# Side-chain swaps in an antibody Fv against a PASTA domain-containing protein

The target was a PASTA domain-containing protein from Halobacteria, or possibly one domain of it: MAIPGYDSSSVAEYTLERAGATVAVVAGVVPDAFDLEKSGRDPPVDGLAAPVDLVNVEELKAVEAISIELVYDPSRLPPGASPTDVSVAVETAEGWTPLESTVDLESTTVTATLNDHPPGSTVVAGYDDSDDSDVPSA

The starting antibody Fv was: VH: QVQLVQSGAEVKKPGASVKVSCKASGYDVDDYFLHWVRQAPGQGLEWMGRILFYDGDAKYAPRLQDRVTMTRDTSTSTVYMELSSLRSEDTAVYYCARGPRIGFDYWGQGTTVTVSS VL: DVVMTQSPLSLPVTLGQPASISCKSSQSLQHKRFGTFFNWFQQRPGQSPRRLIYEASNRASGVPDRFSGSGSGTDFTLKISRVEAEDVGVYYCMQTLQIPFTFGQGTRLEIK

Modelled complex:
């Protein structure tokens, strides 16, 4: 298996077009079985797209960088929501954890970049519905 | 707590080889590269190469690749750097350091290697 | 190889005054997807290097807020807002975009 070097011209990239997901990885070991799949999980209440599984993400070794780009559905934003509240969220034992993210409003994508393994294997584009009393929350 | 503990100082003659060890603890060693960096007296830092503990794969600085070998011992969580055909300009402090790519976040204490006739 | 050029190489500073160190790379260190592969290290006398700044501008854990990094592309700057006695040492920039990783020549900071 070829291991991507520190050279910026060489990354492993995976696309699942039907789910609007693109993941790019630089790591010491990227196994042949690493891939993207539509998750069988229902989106969280504040989800803006179907969740995506990072299959065998735990088999990546020496992750130098991972970029997770997800298309989100802007029609699912509640009235008055800011598009800049959109983030990539990863499912952990604690629930859905938002990652620091950058939004591209023109393409309706949200991207998180990590310099270590993700803390979980299922990701979704979601939004932060904090402190708005107009919309009941659990 | 992450620790990188290196072997002791070495005195060598020109033409010999030296093997410096770096024992890692406090983290999953399979998840990070270990790098070697050296510093000649009064000089700056020179990156020598890296090894991935998980599979032993190593990459070396082109200037040194004919003389440097990096290996690991899985039973002791230890990596080794061996430099052959030593010259006086190889006199330096040799450091191991843990990558992430965004800078080396933990460094060993250094191993002084002196090459003299 | 990417060449990293620091200036100045010697930096005498009065206690409490600001200090500024420049580093230039021979090519851009910015990756449009993965960020900036530029770092600053401090080496106090007799010690191993320690990370100060990663990704050009982020302070490492335990680094005082008087240290700040800035810059992009090929031009980077480390600033110390008020130099303290413990800041004496040599400061190195490093690129990790491509192998071999390369350091600047070092800047020796001394109290005058």
């Amino acid at each position: 298996m070829a291991i991507p070097g520190y050279d910026s011209s060489s990354v492993a990239e995976y696309t699942l077009e039907r789910a609007g997901a693109t993941v790019a990885v630089v790591a010491g070991v990227v196994p042949d079985a690493f891939d993207l799949e539509k998750s069988g999980r229902d989106p969280p209440v504040d989800g803006l797209a179907a969740p995506v599984d990072l299959v065998n993400v735990e088999e990546l070794k020496a992750v130098e960088a991972i970029s997770i780009e997800l298309v989100y559905d802007p029609s699912r934003l509640p009235p008055g929501a800011s598009p800049t509240d959109v983030s990539v969220a990863v499912e952990t034992a604690e629930g859905w954890t938002p990652l620091e993210s950058t939004v591209d409003l023109e393409s309706t994508t949200v991207t998180a970049t990590l310099n270590d393994h993700p803390p979980g294997s299922t990701v979704v584009a979601g939004y932060d519905d904090s402190d708005d009393s107009d919309v009941p929350s659990a | 707590q992450v620790q990188l503990v290196q072997s002791g100082a070495e005195v060598k003659k020109p033409g010999a080889s030296v093997k410096v060890s770096c024992k890692a603890s406090g983290y999953d060693v399979d998840d990070y590269f270990l790098h070697w960096v050296r510093q000649a007296p009064g000089q700056g830092l020179e990156w020598m190469g890296r090894i991935l503990f998980y599979d032993g794969d190593a990459k070396y600085a082109p200037r040194l690749q004919d003389r440097v070998t990096m290996t690991r011992d899985t039973s002791t969580s230890t990596v080794y750097m061996e430099l052959s055909s030593l010259r006086s300009e190889d006199t330096a402090v040799y450091y191991c350091a843990r990558g992430p790519r965004i800078g080396f976040d933990y460094w060993g204490q250094g191993t002084t290697v002196t090459v003299s006739s | 190889d990417v060449v990293m050029t620091q200036s100045p190489l010697s930096l005498p500073v009065t206690l409490g005054q600001p200090a500024s160190i420049s580093c230039k790379s021979s090519q851009s260190l910015q990756h449009k997807r993965f960020g900036t592969f530029f770092n600053w290290f401090q080496q106090r006398p007799g010690q191993s290097p320690r990370r100060l700044i990663y990704e050009a501008s982020n302070r490492a854990s335990g680094v005082p807020d008087r240290f700040s990094g800035s810059g992009s592309g090929t031009d980077f700057t480390l600033k110390i807002s008020r130099v303290e006695a413990e800041d004496v040492g040599v400061y190195y920039c490093m690129q990790t975009l491509q192998i071999p990783f390369t350091f600047g020549q070092g800047t020796r900071l001394e109290i005058k």

The site combined target strands bearing Glu13, Ala24, Val26 and Glu64 with loops bearing Tyr6, Lys61, Asn115 and Asp116. Binder residues are marked heavy or light, and unmarked residues are the target's; numbering is sequential along each chain. All structures and effects on binding were computed, not measured.

## 1. Heavy Phe33Ser and heavy Arg101Lys

In the starting design, heavy Phe33 lay against Gly28, Ala62 and Glu64, while heavy Arg101 touched Tyr6 and made a backbone hydrogen bond with Glu64. The mutant showed a large predicted loss. Serine only grazed Ala62, and lysine kept just the packing against Glu64. Removing the broad aromatic ring probably mattered, although the swaps were not separated.

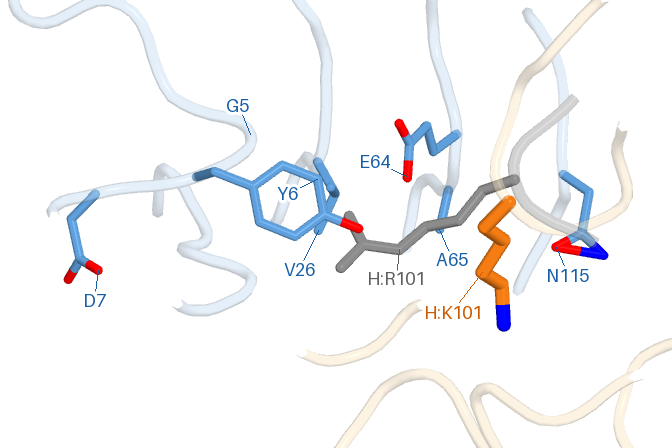
Heavy Arg101Lys near Tyr6 and Glu64, with the old side chain gray, the new one orange and target residues blue. These views use one predicted model apiece and draw its polar contacts as dashes; a bond that most other predictions lack is treated as absent in the text.

## 2. Heavy Arg101Lys and light Leu97Phe

The same lysine swap, beside Tyr6 and Glu64, was paired with one at light Leu97, which brushed Tyr6. Predicted binding was essentially unchanged from the start. Lysine met Val63, Glu64 and Asn115, and phenylalanine reached Pro4, perhaps offsetting lost heavy-chain contacts with Asp116 and His117.

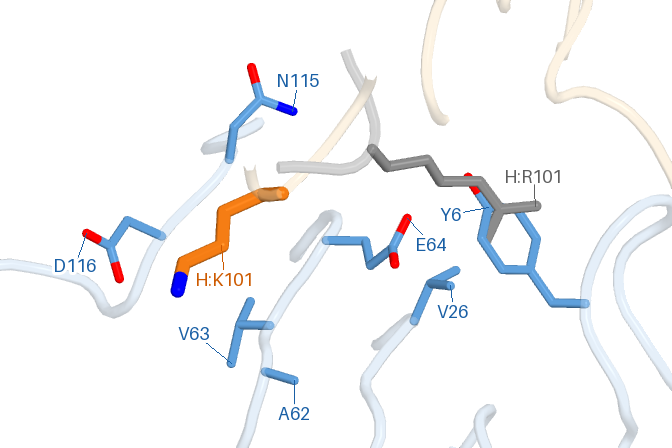
Heavy Arg101Lys with Val63, Glu64 and Asn115.

## 3. Heavy Arg50Leu and light Phe101Val

Heavy Arg50 rested on Tyr6, which light Phe101 scarcely reached. Neither gain nor loss was predicted, and the starting design remained the running best. Valine made no lasting contact, but leucine still met Tyr6, suggesting that this packing needed no positive charge.

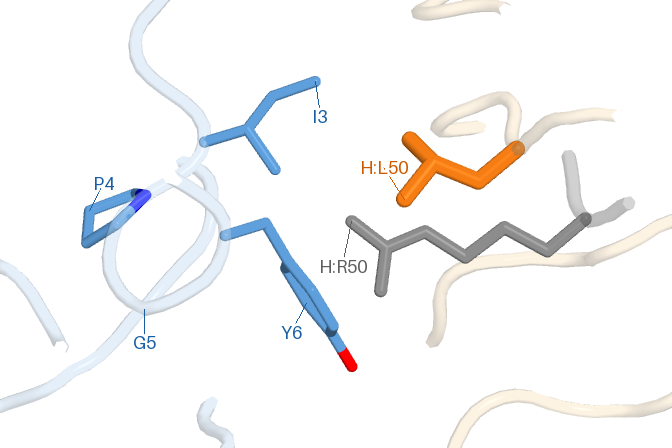
Heavy Arg50Leu beside Gly5 and Tyr6.

## 4. Heavy Pro100Ala and heavy Arg101Lys

Heavy Pro100 grazed Glu64, next to heavy Arg101 and its contacts with Tyr6 and Glu64. These swaps brought a predicted gain, and both entered the running best. Lysine kept the backbone hydrogen bond with Glu64, touched Ala65 and hydrogen-bonded to Asn115. Because lysine had lacked both bonds in mutants 1 and 2, replacing the rigid proline may have let the loop settle differently; alanine itself hardly touched the target.

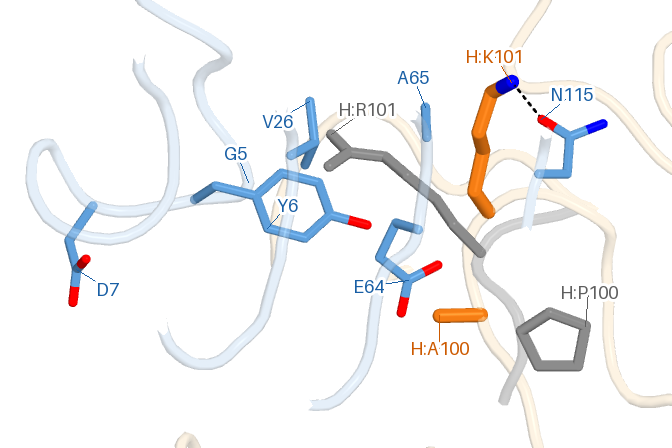
Heavy Pro100Ala and heavy Arg101Lys with Glu64, Ala65 and Asn115.

## 5. Heavy Leu52Gln and light Arg33Leu

Heavy Leu52 sat against Gly28, and light Arg33 formed a salt bridge with Glu13 while lying across Ala24 and Ser67. A large predicted loss followed. Glutamine added a hydrogen bond to the Gly28 backbone, whereas leucine shifted to Met1 and Thr113. The missing charge pair was the likelier cause.

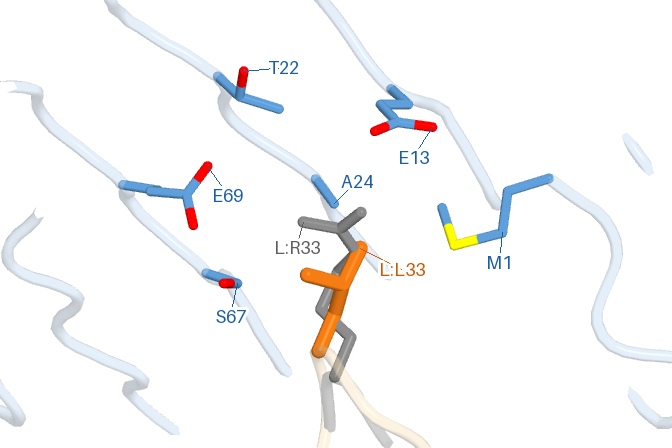
Light Arg33Leu with Met1, Glu13 and Ala24.

## 6. Heavy Ile102Asn and light Arg33Asn

Asparagine replaced both heavy Ile102, which leaned on Asn115, and light Arg33, the partner of Glu13. The result was a predicted loss. Both new residues made only glancing contacts, and heavy Lys101 lost its Asn115 hydrogen bond. The short, neutral amide apparently supplied neither isoleucine's packing nor arginine's reach and charge.

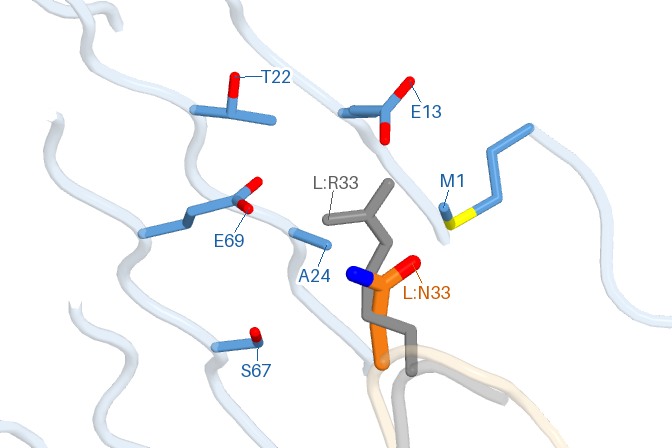
Light Arg33Asn with Glu13, Ala24 and Ser67.

## 7. Heavy Gly99Asn and light Ile99Leu

Heavy Gly99 skimmed Glu64, and light Ile99 rested on Gly5. The mutant suffered a large predicted loss. Asparagine hydrogen-bonded to Glu64 and leucine moved onto Tyr6, but heavy Phe33 left Glu64, and heavy Lys101 lost its Ala65 contact and Asn115 hydrogen bond. A side chain in place of glycine may have strained the loop.

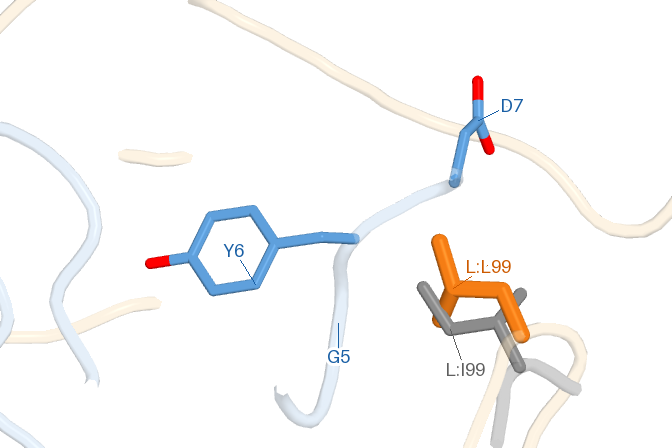
Light Ile99Leu beside Gly5, Tyr6 and Asp7.

## 8. Heavy Ala100Val and light Glu55Arg

Heavy Ala100 lightly touched Tyr6 and Glu64, while light Glu55 hydrogen-bonded to Asn115. The predicted loss was large. Arginine preserved that bond, but valine found no stable contact, and heavy Lys101 loosened its hold on Ala65 and Asn115. Either valine's branching or the reversed charge could have disturbed the lysine.

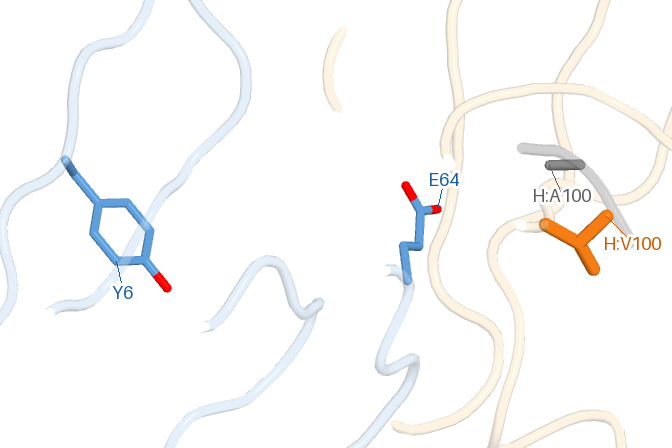
Heavy Ala100Val with Tyr6 and Glu64.

## 9. Light His31Met and light Glu55His

Before these swaps, light His31 contacted Ile3 and light Glu55 bonded to Asn115. Together they produced a large predicted loss. Both replacements kept their partners, so the contacts explained little. Heavy Lys101 lost the same contacts as in mutant 8, hinting that the acidic light Glu55 had helped position it.

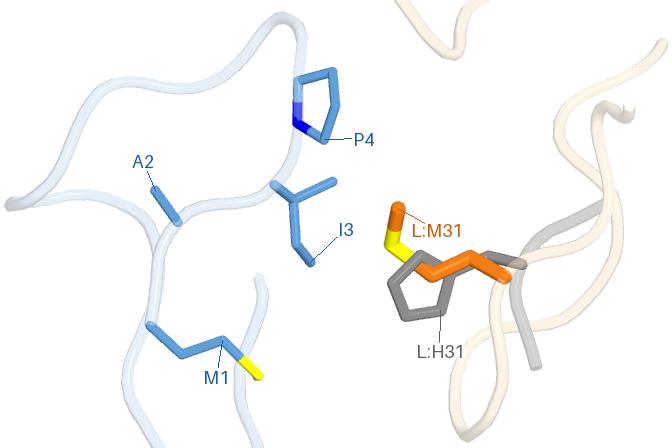
Light His31Met near Ile3 and Pro4.

## 10. Heavy Tyr54Asp and light His31Val

Heavy Tyr54 covered Val29 and Lys61, and light His31 lay against Ile3. This pair gave a large predicted loss. Valine still touched Ile3, but aspartate gave up Val29 without forming a salt bridge to Lys61, and the bridge between light Arg33 and Glu13 disappeared. New hydrogen bonds from heavy Arg50 to Ser10 apparently could not compensate.

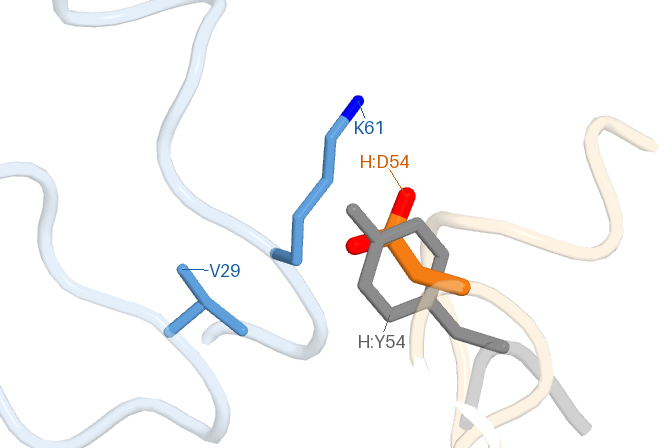
Heavy Tyr54Asp with Val29 and Lys61.

## 11. Heavy Lys101Tyr and light Phe37Trp

Heavy Lys101 engaged Glu64, Ala65 and Asn115, while light Phe37 packed against Ile3. Enlarging both led to a predicted loss. Tyrosine reproduced the lysine's contacts, but tryptophan left Ile3 and only brushed Val26. A poorly fitting indole or the missing positive charge might have been responsible.

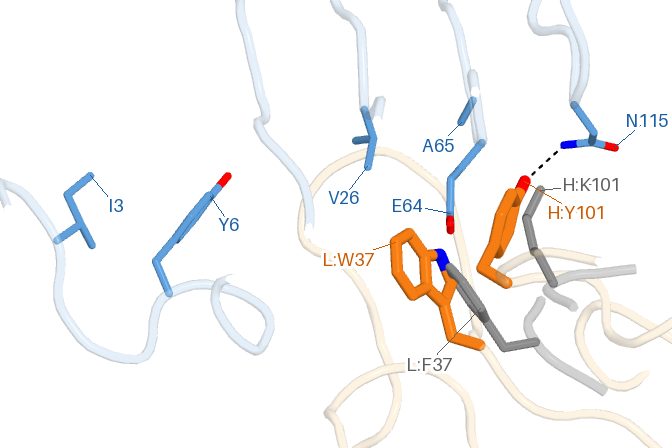
Heavy Lys101Tyr and light Phe37Trp with Ile3, Val26, Glu64 and Asn115.

## 12. Light Arg33His and light Phe34Ile

Light Arg33 paired with Glu13, and light Phe34 spanned Ala24, Val26, Ala65 and Ser67. Predicted binding stayed about level, so mutant 4 remained the running best. Histidine hydrogen-bonded to Glu13 and isoleucine retained the three nonpolar partners, so each plausibly preserved its predecessor's main role.

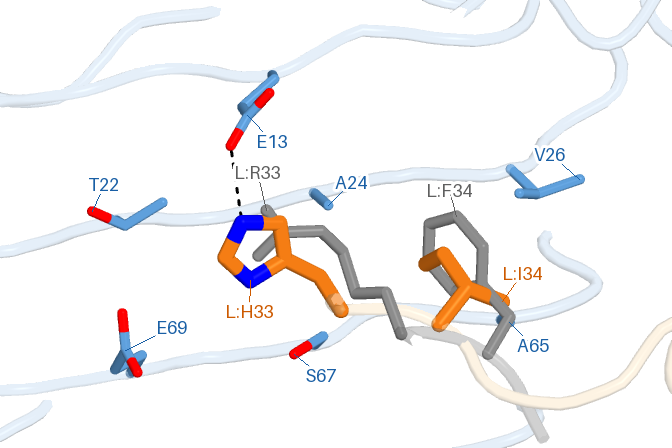
Light Arg33His and light Phe34Ile with Glu13, Ala24, Val26 and Ala65.

## 13. Heavy Ile102Leu and light Phe34Ile

Heavy Ile102 touched Asn115, and light Phe34 covered the patch around Val26. The outcome was a predicted gain, and both swaps were carried forward. Leucine settled against Tyr6, Glu64 and Ala65, with a backbone hydrogen bond to Glu64, while light Ile34 held the nonpolar patch. Heavy Lys101 exchanged its Asn115 hydrogen bond for a salt bridge with Asp116. Leucine's different branching may have allowed this rearrangement, although neither swap was tested alone.

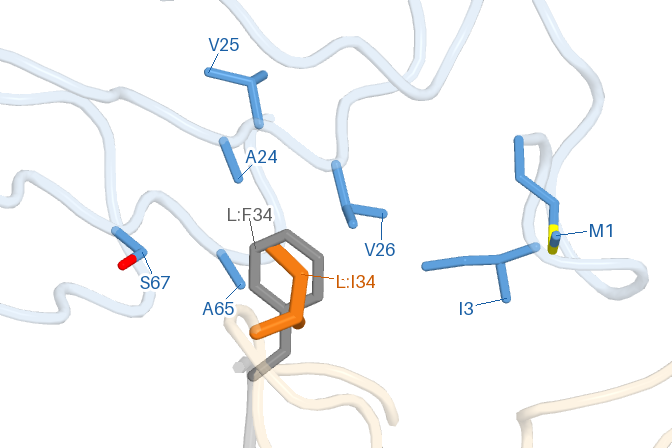
Light Phe34Ile with Ala24, Val26 and Ala65.

## 14. Heavy Tyr54Arg and heavy Leu102Thr

In the new running best, heavy Tyr54 lay on Val29 and Lys61, and heavy Leu102 on Tyr6, Glu64 and Ala65. Replacing them caused a large predicted loss. Arginine put a positive charge beside Lys61, threonine touched only Asn115, and heavy Lys101 lost its salt bridge. Repulsion and reduced packing probably both contributed.

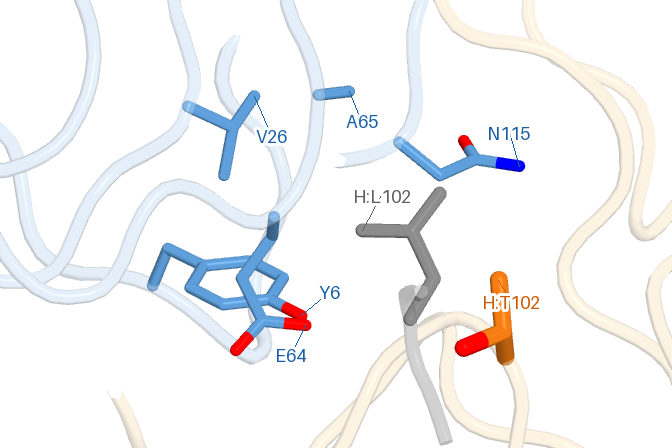
Heavy Leu102Thr with Tyr6, Glu64, Ala65 and Asn115.

## 15. Heavy Gly99Pro and light Arg33Tyr

Heavy Gly99 hardly met Glu64, whereas light Arg33 now bridged both Glu13 and Glu69. A loss was predicted for this mutant. Proline packed against Glu64, and tyrosine kept contacts with Thr22, Ala24 and Ser67, but both salt bridges vanished, as did that between heavy Lys101 and Asp116. Weaker charge pairing was a likely reason.

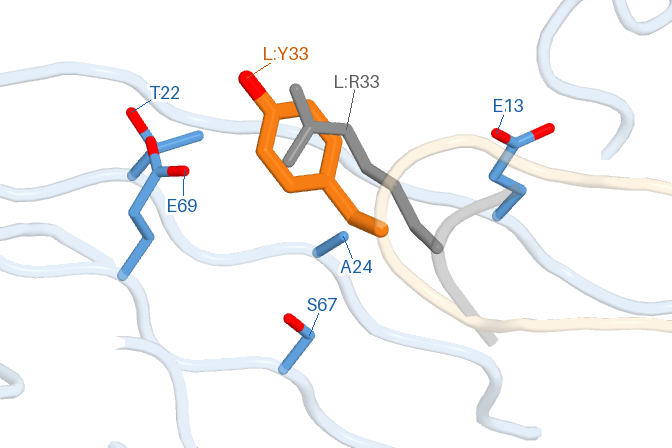
Light Arg33Tyr with Glu13, Thr22 and Glu69.

## What the predictions favored

Mutant 13 was the best design overall, with a large predicted gain over the start. It carried heavy Pro100Ala, heavy Arg101Lys, heavy Ile102Leu and light Phe34Ile: VH: QVQLVQSGAEVKKPGASVKVSCKASGYDVDDYFLHWVRQAPGQGLEWMGRILFYDGDAKYAPRLQDRVTMTRDTSTSTVYMELSSLRSEDTAVYYCARGAKLGFDYWGQGTTVTVSS VL: DVVMTQSPLSLPVTLGQPASISCKSSQSLQHKRIGTFFNWFQQRPGQSPRRLIYEASNRASGVPDRFSGSGSGTDFTLKISRVEAEDVGVYYCMQTLQIPFTFGQGTRLEIK

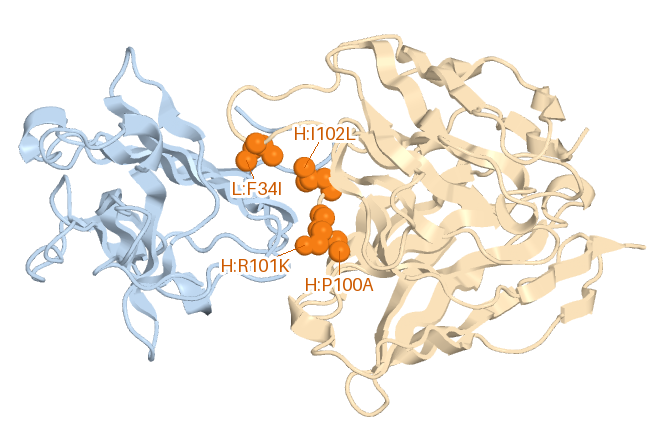
The final complex, with the target pale blue, the binder pale orange and side chains differing from the start as orange spheres.

At the centre of this confidently modelled interface, the predictions favored small residues at heavy 99 and 100, lysine at heavy 101 to pair with Asp116, and leucine at heavy 102 against Tyr6, Glu64 and Ala65. Light 33 was best served by a polar partner for Glu13, with arginine also reaching Glu69, and light 34 by a hydrophobic residue that need not be aromatic. Heavy Phe33, heavy Tyr54 and light Phe37 supplied aromatic packing, while light His31 met Ile3 and light Glu55 bonded to Asn115.

Since the swaps came in pairs, the warnings for individual positions remain inferences. The predictions disfavored removing the rings at heavy 33 or 54, enlarging heavy Gly99, putting short polar residues at heavy 102, replacing light His31 or light Glu55, and leaving Glu13 without a partner.